The target was membrane-associated Zn-dependent protease 1 from Chromobacterium, possibly a single domain of it: MAEAKPHLLFHMGVGANGQFAVKGTIQNQGDRPVDHGYVVVSMRDKGCRSIGDQLQTFGNVMPGQKLPFEVPVDGKLFSYRLSAFKAFDDMGYELPATDDTLKIIQAREKEDRAVCRKERGRTSE

The starting binder was a nanobody, numbered here sequentially along its chain: QLQLVESGGGLVQAGGSMRLSCAASRNITILFDGWHRQAPGKQRELVAKIMSKFDLYADSVKGRFTISRDNTKNTVYLQMNSLKVEDTAVYYCAAFALKDGRYYWGQGTQVTVSS

Predicted structure:
Amino acid sequence: MAEAKPHLLFHMGVGANGQFAVKGTIQNQGDRPVDHGYVVVSMRDKGCRSIGDQLQTFGNVMPGQKLPFEVPVDGKLFSYRLSAFKAFDDMGYELPATDDTLKIIQAREKEDRAVCRKERGRTSE
Amino acid sequence: QLQLVESGGGLVQAGGSMRLSCAASRNITILFDGWHRQAPGKQRELVAKIMSKFDLYADSVKGRFTISRDNTKNTVYLQMNSLKVEDTAVYYCAAFALKDGRYYWGQGTQVTVSS
Repeated sequence: MAEAKPHLLFHMGVGANGQFAVKGTIQNQGDRPVDHGYVVVSMRDKGCRSIGDQLQTFGNVMPGQKLPFEVPVDGKLFSYRLSAFKAFDDMGYELPATDDTLKIIQAREKEDRAVCRKERGRTSE
Repeated sequence: QLQLVESGGGLVQAGGSMRLSCAASRNITILFDGWHRQAPGKQRELVAKIMSKFDLYADSVKGRFTISRDNTKNTVYLQMNSLKVEDTAVYYCAAFALKDGRYYWGQGTQVTVSS
């Protein structure tokens, strides 16, 4: 039986002319449509403290299709986490979504935390 | 919990019109709204869905059905025109409540189209 295979291929922060967003690409690597879904970006300040979430829905992703998405961010984007990537079939059942970026993010986690601690130490002074 | 209550179903002649309503019991953020239907012996299928920027329709109902939402009444509607016998089904509304992270479904309302 064919199946939908939603993959989050990459995402990155972008900014130009004082307008910031998170852009990325979703691909359906399966044989059935991904009917709909959403991503959540959790924004962080210079000390990596959470300052809010932004949610962006996406529509149908046909088999093999690469769908670009953009999550607008209010204000400056210092850092962020993509805290949710959820996808559903046309009946509303959740599809097993794969975040292809997790290995890269996890590999950098220790270094990223160290930067956050350094910034917090500076701001507490 | 969210409760969804459908109304407006019944018997109608082919070529006729009918409007279904789905009222939500609470005013909470709904990310996706939709109508599905299930004919006897068939799997439930999407009929129409409201997305944040556009509406989606099954090919079999495009141009005949219109989905809409009244946020002041927490109610979603399905206007069905030019009904055909093959539109006969139980119609279910569905809503994805963001805070709960899940879909809720109504009990269904029967629509029967006679020739």

The site lay across several target strands and a loop. The strands offered acidic Asp35 beside His36, along with packing surfaces on Tyr38, Leu55, Thr57 and Phe88, and were met by the binder's three CDR loops. The binder's framework reached Asp90 and Met91 in the target loop. All structures and binding outcomes described here were computed, not measured.

The first mutant carried L31F in CDR1, where leucine lay against the target's Tyr38, Leu55 and Thr57. Judged against the starting design, it conferred diminished predicted binding and was dropped. It could not be placed reliably on the target, perhaps because a rigid ring fitted this surface less well than leucine.

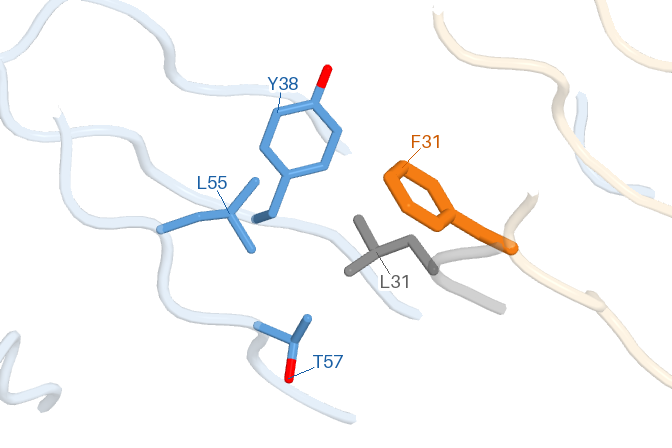
L31F is shown near target Tyr38, Leu55 and Thr57, with the old side chain gray, the new one orange and target residues blue. The close-ups each come from a single predicted structure, whose polar contacts are dashed; the text counts only contacts that most of the models share.

The next mutant combined L31F with F32R and D55P. Leu31's neighbor Phe32 rested on target His36, Gly37 and Thr57, while Asp55 in CDR2 made no lasting contact. As modeled, the set left binding about the same, so the starting design stayed. The binder shifted, Phe31 met target His36 and Thr57, and Arg32 formed a salt bridge with target Asp35. That charge pair may have offset lost hydrogen bonds to the target's His36 and Thr57.

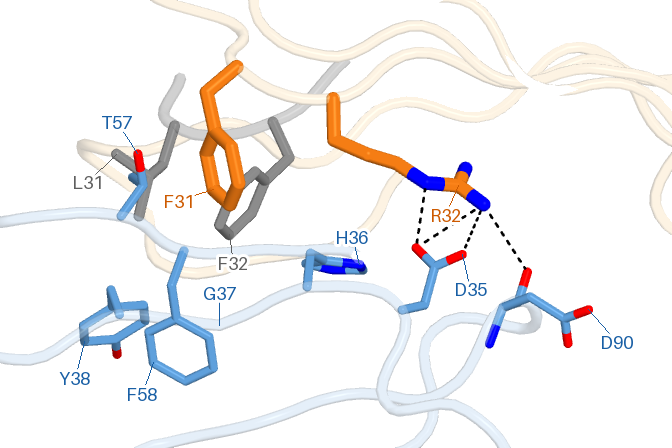
F32R and L31F are shown near target Asp35, His36 and Thr57.

L56F changed a CDR2 leucine that had no regular partner on the target. This mutant was predicted to outperform the running best, and replaced it. Phe56 made no steady contact either, but the binder's Phe32 now also reached target Tyr38, so the benefit was probably indirect.

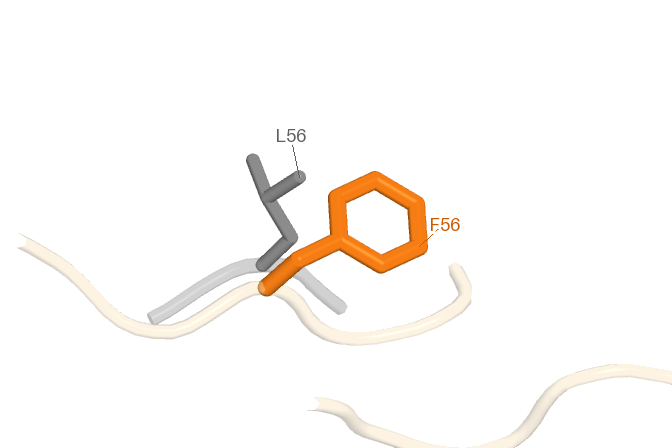
L56F is shown with no target residue close enough to draw.

G101L added a side chain in CDR3, where glycine had not engaged the target. Against the running best, it conferred greatly diminished predicted binding. No dependable complex emerged. The surrounding loop, as it then stood, may have been unable to accommodate the added bulk or reduced flexibility.

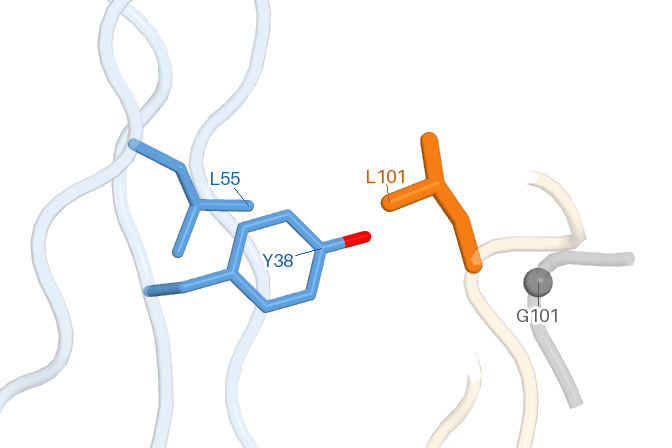
G101L is shown near target Tyr38 and Leu55.

Y103A trimmed a CDR3 tyrosine that hydrogen-bonded to target His36 and lay against Phe88 and Gly92. In the model, it appeared to impair binding severely. The binder found no clear orientation, plausibly because alanine supplied neither a polar group nor much packing surface.

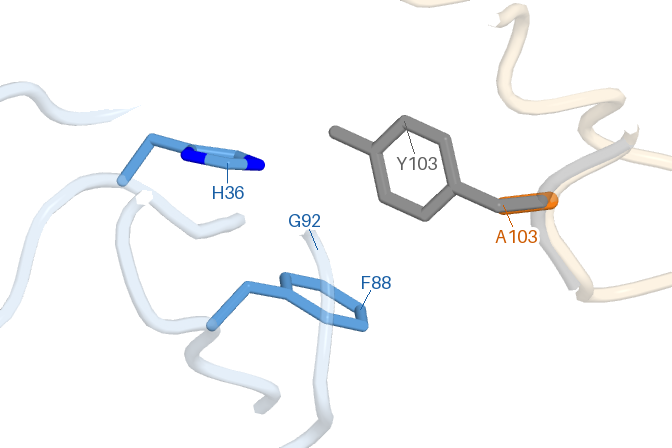
Y103A is shown near target His36, Phe88 and Gly92.

M51D, F96L and L98F came together. Met51 in CDR2 had touched target His36 and Gly59, while in CDR3 Phe96 met target Tyr38 and Phe88, and Leu98 met Tyr38 and Leu55. The mutant was predicted to fall far below the running best. Its placement was uncertain. A new acid near target Asp35 or the reshaped hydrophobic packing could have been responsible.

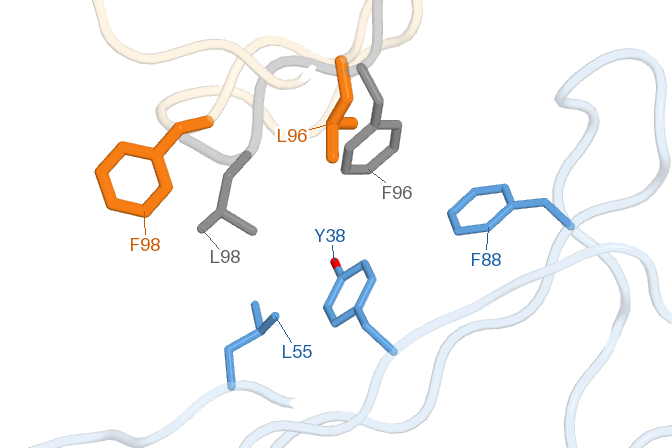
L98F and F96L are shown near target Tyr38, Leu55 and Phe88.

F32S, F54T and F96Y each replaced a phenylalanine. Phe32 had covered target His36, Gly37, Tyr38 and Thr57, Phe54 in CDR2 grazed target Gly59, and Phe96 met target Tyr38 and Phe88. The set conferred much weaker computed binding. No convincing complex formed, possibly through lost aromatic packing, though no single edit could be blamed.

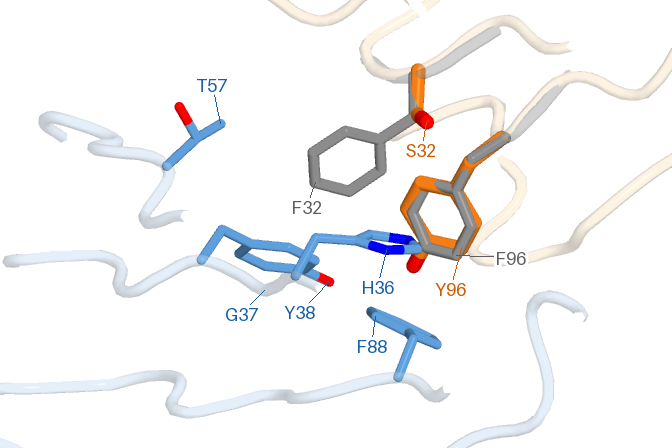
F32S and F96Y are shown near target His36, Tyr38, Thr57 and Phe88.

Another mutant carried F32G, K49N and M51I. Besides Phe32 and Met51, both against target His36, it changed CDR2's Lys49, the salt-bridge partner of target Asp35. Modeled binding was badly impaired. The binder had no settled position, as might follow from removing a ring and a charge pair at once.

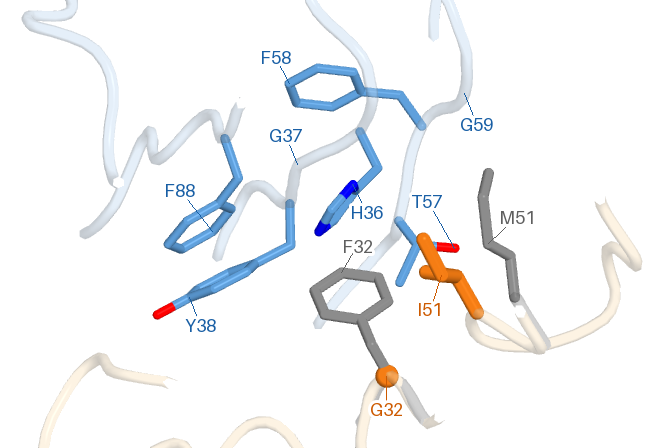
F32G and M51I are shown near target His36, Thr57 and Gly59.

F96L, L98D and Y103D altered CDR3 residues that together touched the target's His36, Tyr38, Leu55, Phe88 and Gly92. This binder was predicted to underperform the running best by a wide margin. Its contacts could not be assigned, but a smaller side chain and added acids probably left the hydrophobic patch poorly covered.

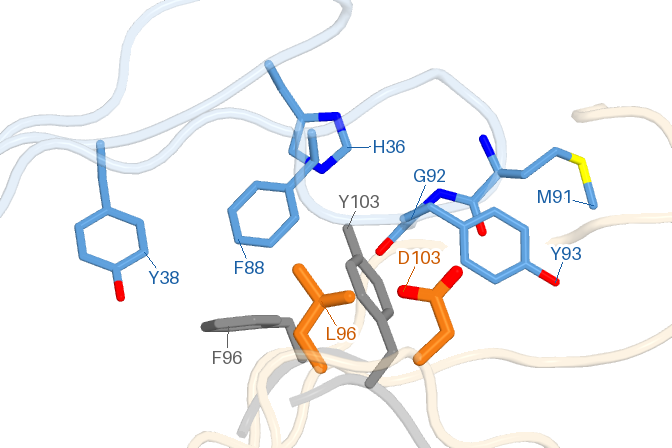
F96L and Y103D are shown near target His36, Tyr38, Phe88 and Gly92.

K49H changed only the lysine paired with target Asp35. Judged against the running best, it conferred sharply diminished predicted binding. No reliable arrangement was found. Histidine, shorter and mostly uncharged at neutral pH, probably could not keep the salt bridge.

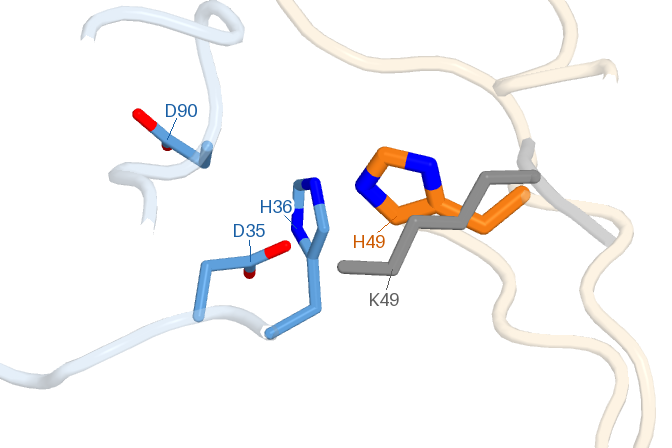
K49H is shown near target Asp35, His36 and Asp90.

F32R, G101L and Y103D were then combined, still on the L56F design. Phe32 had covered target His36 through Tyr38 and Thr57, Gly101 had no steady partner, and Tyr103 met target His36, Phe88 and Gly92. In the model, the set appeared to enhance binding greatly, and all three edits were carried forward.

Arg32 formed a salt bridge with target Asp35 while lying against His36. Leu101 covered target Tyr38 and Leu55, which the binder's Leu31 gave up, and Asp103 kept the hydrogen bond to target His36 and the contact with Gly92. Each edit had appeared earlier without a gain, and G101L alone had been strongly unfavorable. They therefore seemed to depend on context. Perhaps shrinking residue 103 let Leu101 settle while arginine secured the polar side, but no mutant separated these contributions.

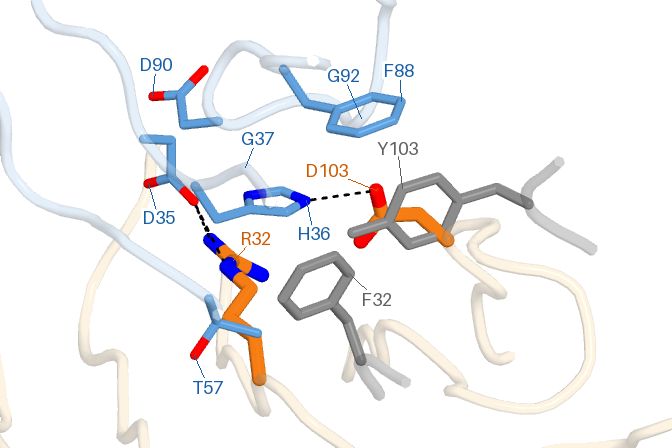
F32R and Y103D are shown near target Asp35, His36, Phe88 and Gly92.

On this running best came L31F, M51L and K53D. Leu31 now touched target Thr57, Met51 touched target His36, and Lys53 in CDR2 had no consistent contact. The mutant was predicted to underperform the running best. Phe31 reached target Thr57 and Phe58, while Leu51 moved to target Gly59 and Asn60. These contacts apparently did not repay the changes.

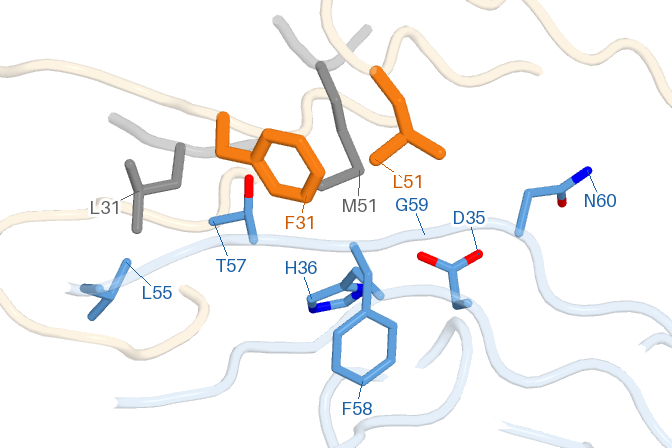
M51L and L31F are shown near target His36, Thr57, Phe58, Gly59 and Asn60.

L31F and M51L were also tried with D33I, which replaced a CDR1 aspartate lacking a stable target contact. Together they conferred diminished computed binding. Phe31 spread over target His36 and Thr57 through Gly59, and Leu51 again met Gly59 and Asn60. However, Lys49 lost its hydrogen bond to the backbone of target Asp35, and Phe54 left target Asn60, losses that may have outweighed the new packing.

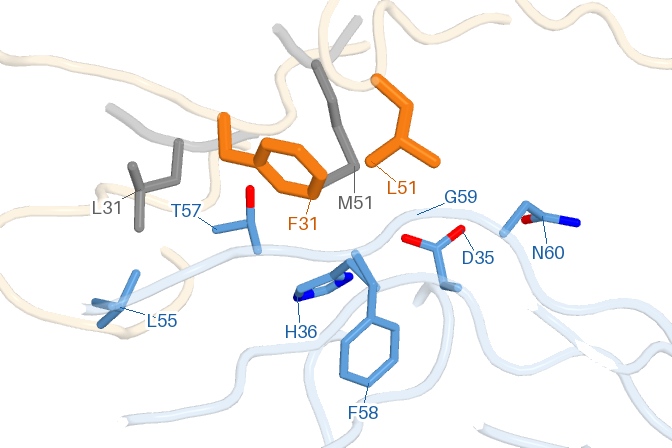
M51L and L31F are shown near target Asp35, His36 and Thr57 through Asn60.

L31F was next made alone, replacing the leucine against target Thr57. Modeled binding was greatly impaired. Phe31 still touched Thr57, but Met51 lost its contact with target His36. The ring may have disturbed nearby packing, although so small a change hardly explained the size of the drop.

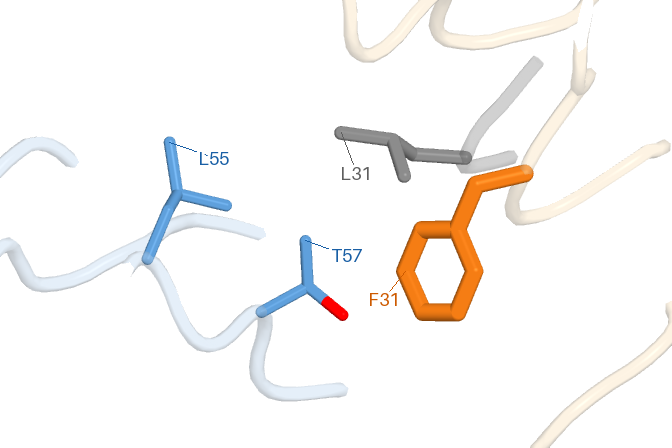
L31F is shown near target Leu55 and Thr57.

K49R replaced a lysine that by now held target Asp35 through a salt bridge, packing and a backbone hydrogen bond, and also hydrogen-bonded to target Asn60. The mutant was predicted to bind far less well than the running best. It had no well-defined placement. Since arginine kept the charge, lysine's size and geometry probably mattered too.

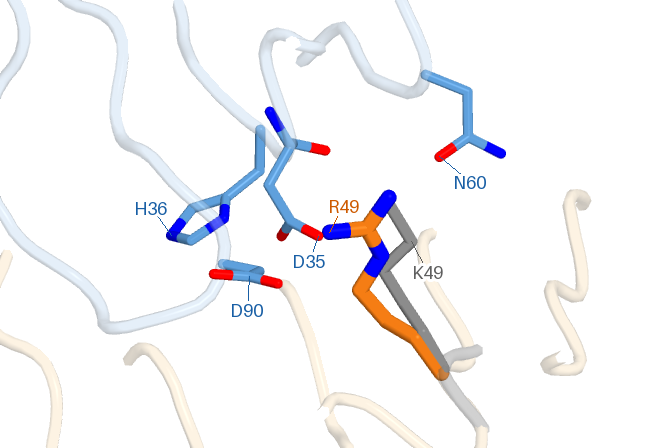
K49R is shown near target Asp35, His36, Asn60 and Asp90.

L31W, L98H and L101I each replaced a leucine. Leu31 had touched target Thr57, Leu98 brushed target Leu55, and Leu101 covered target Tyr38 and Leu55. The set conferred much poorer predicted binding. No trustworthy complex resulted. A poor fit for tryptophan would echo phenylalanine at position 31, but either CDR3 edit could have contributed.

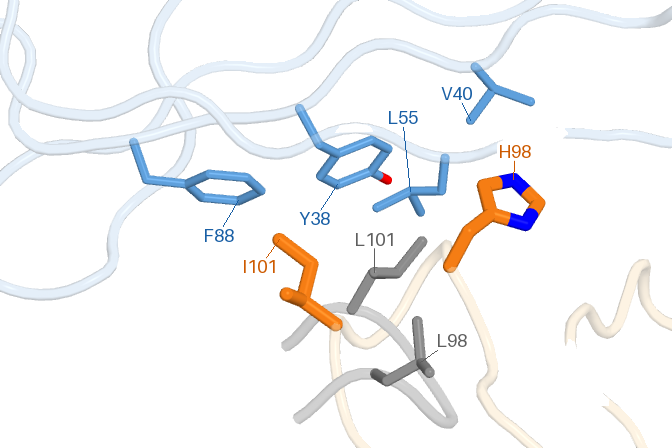
L101I and L98H are shown near target Tyr38, Val40, Leu55 and Phe88.

R32S, K49N and D103S replaced the residues that formed salt bridges to target Asp35 and the aspartate that hydrogen-bonded to target His36. As modeled, they appeared to impair binding severely. The binder's position was unresolved, probably because short, neutral side chains could not sustain this polar network.

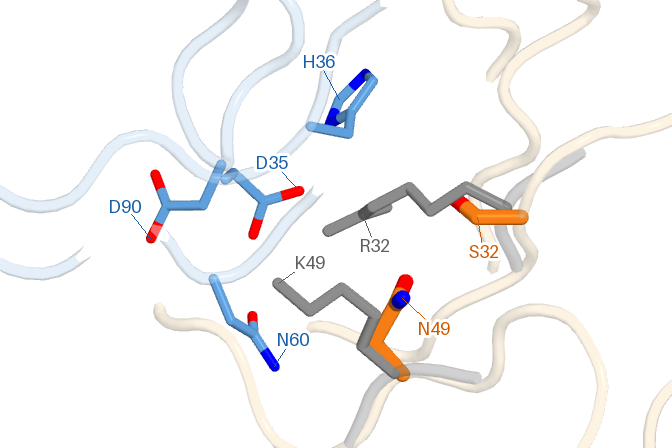
K49N and R32S are shown near target Asp35, His36 and Asn60.

The best design overall carried F32R, L56F, G101L and Y103D. It was predicted to bind far better than the start, with moderate confidence in its interface.

Its sequence was: QLQLVESGGGLVQAGGSMRLSCAASRNITILRDGWHRQAPGKQRELVAKIMSKFDFYADSVKGRFTISRDNTKNTVYLQMNSLKVEDTAVYYCAAFALKDLRDYWGQGTQVTVSS

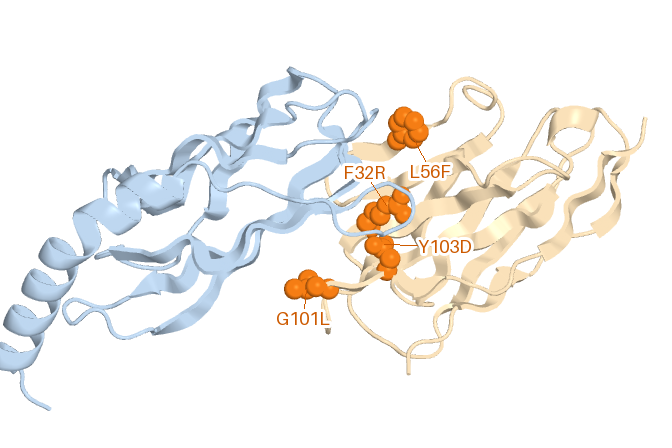
The final complex is shown with the target pale blue, the binder pale orange and side chains that differ from the start as orange spheres.

For this target, the predictions favored a binder that met Asp35 with arginine at position 32 and, specifically, lysine at 49. Around target His36 they favored packing from Met51 and a hydrogen-bonding side chain at 103, with aspartate serving alongside Arg32 and Leu101. The target's Tyr38, Leu55 and Phe88 suited hydrophobic cover from Phe96 and Leu101, and Thr57 suited Leu31. Phenylalanine at binder position 56 seemed to help indirectly. The framework contacts, from binder His36 to target Asp90 and from binder Arg44 and Trp105 to target Met91, persisted but were never tested by an edit.

The predictions disfavored aromatic rings at binder position 31, histidine or arginine at 49, alanine at 103, and leucine at 101 without its companion edits.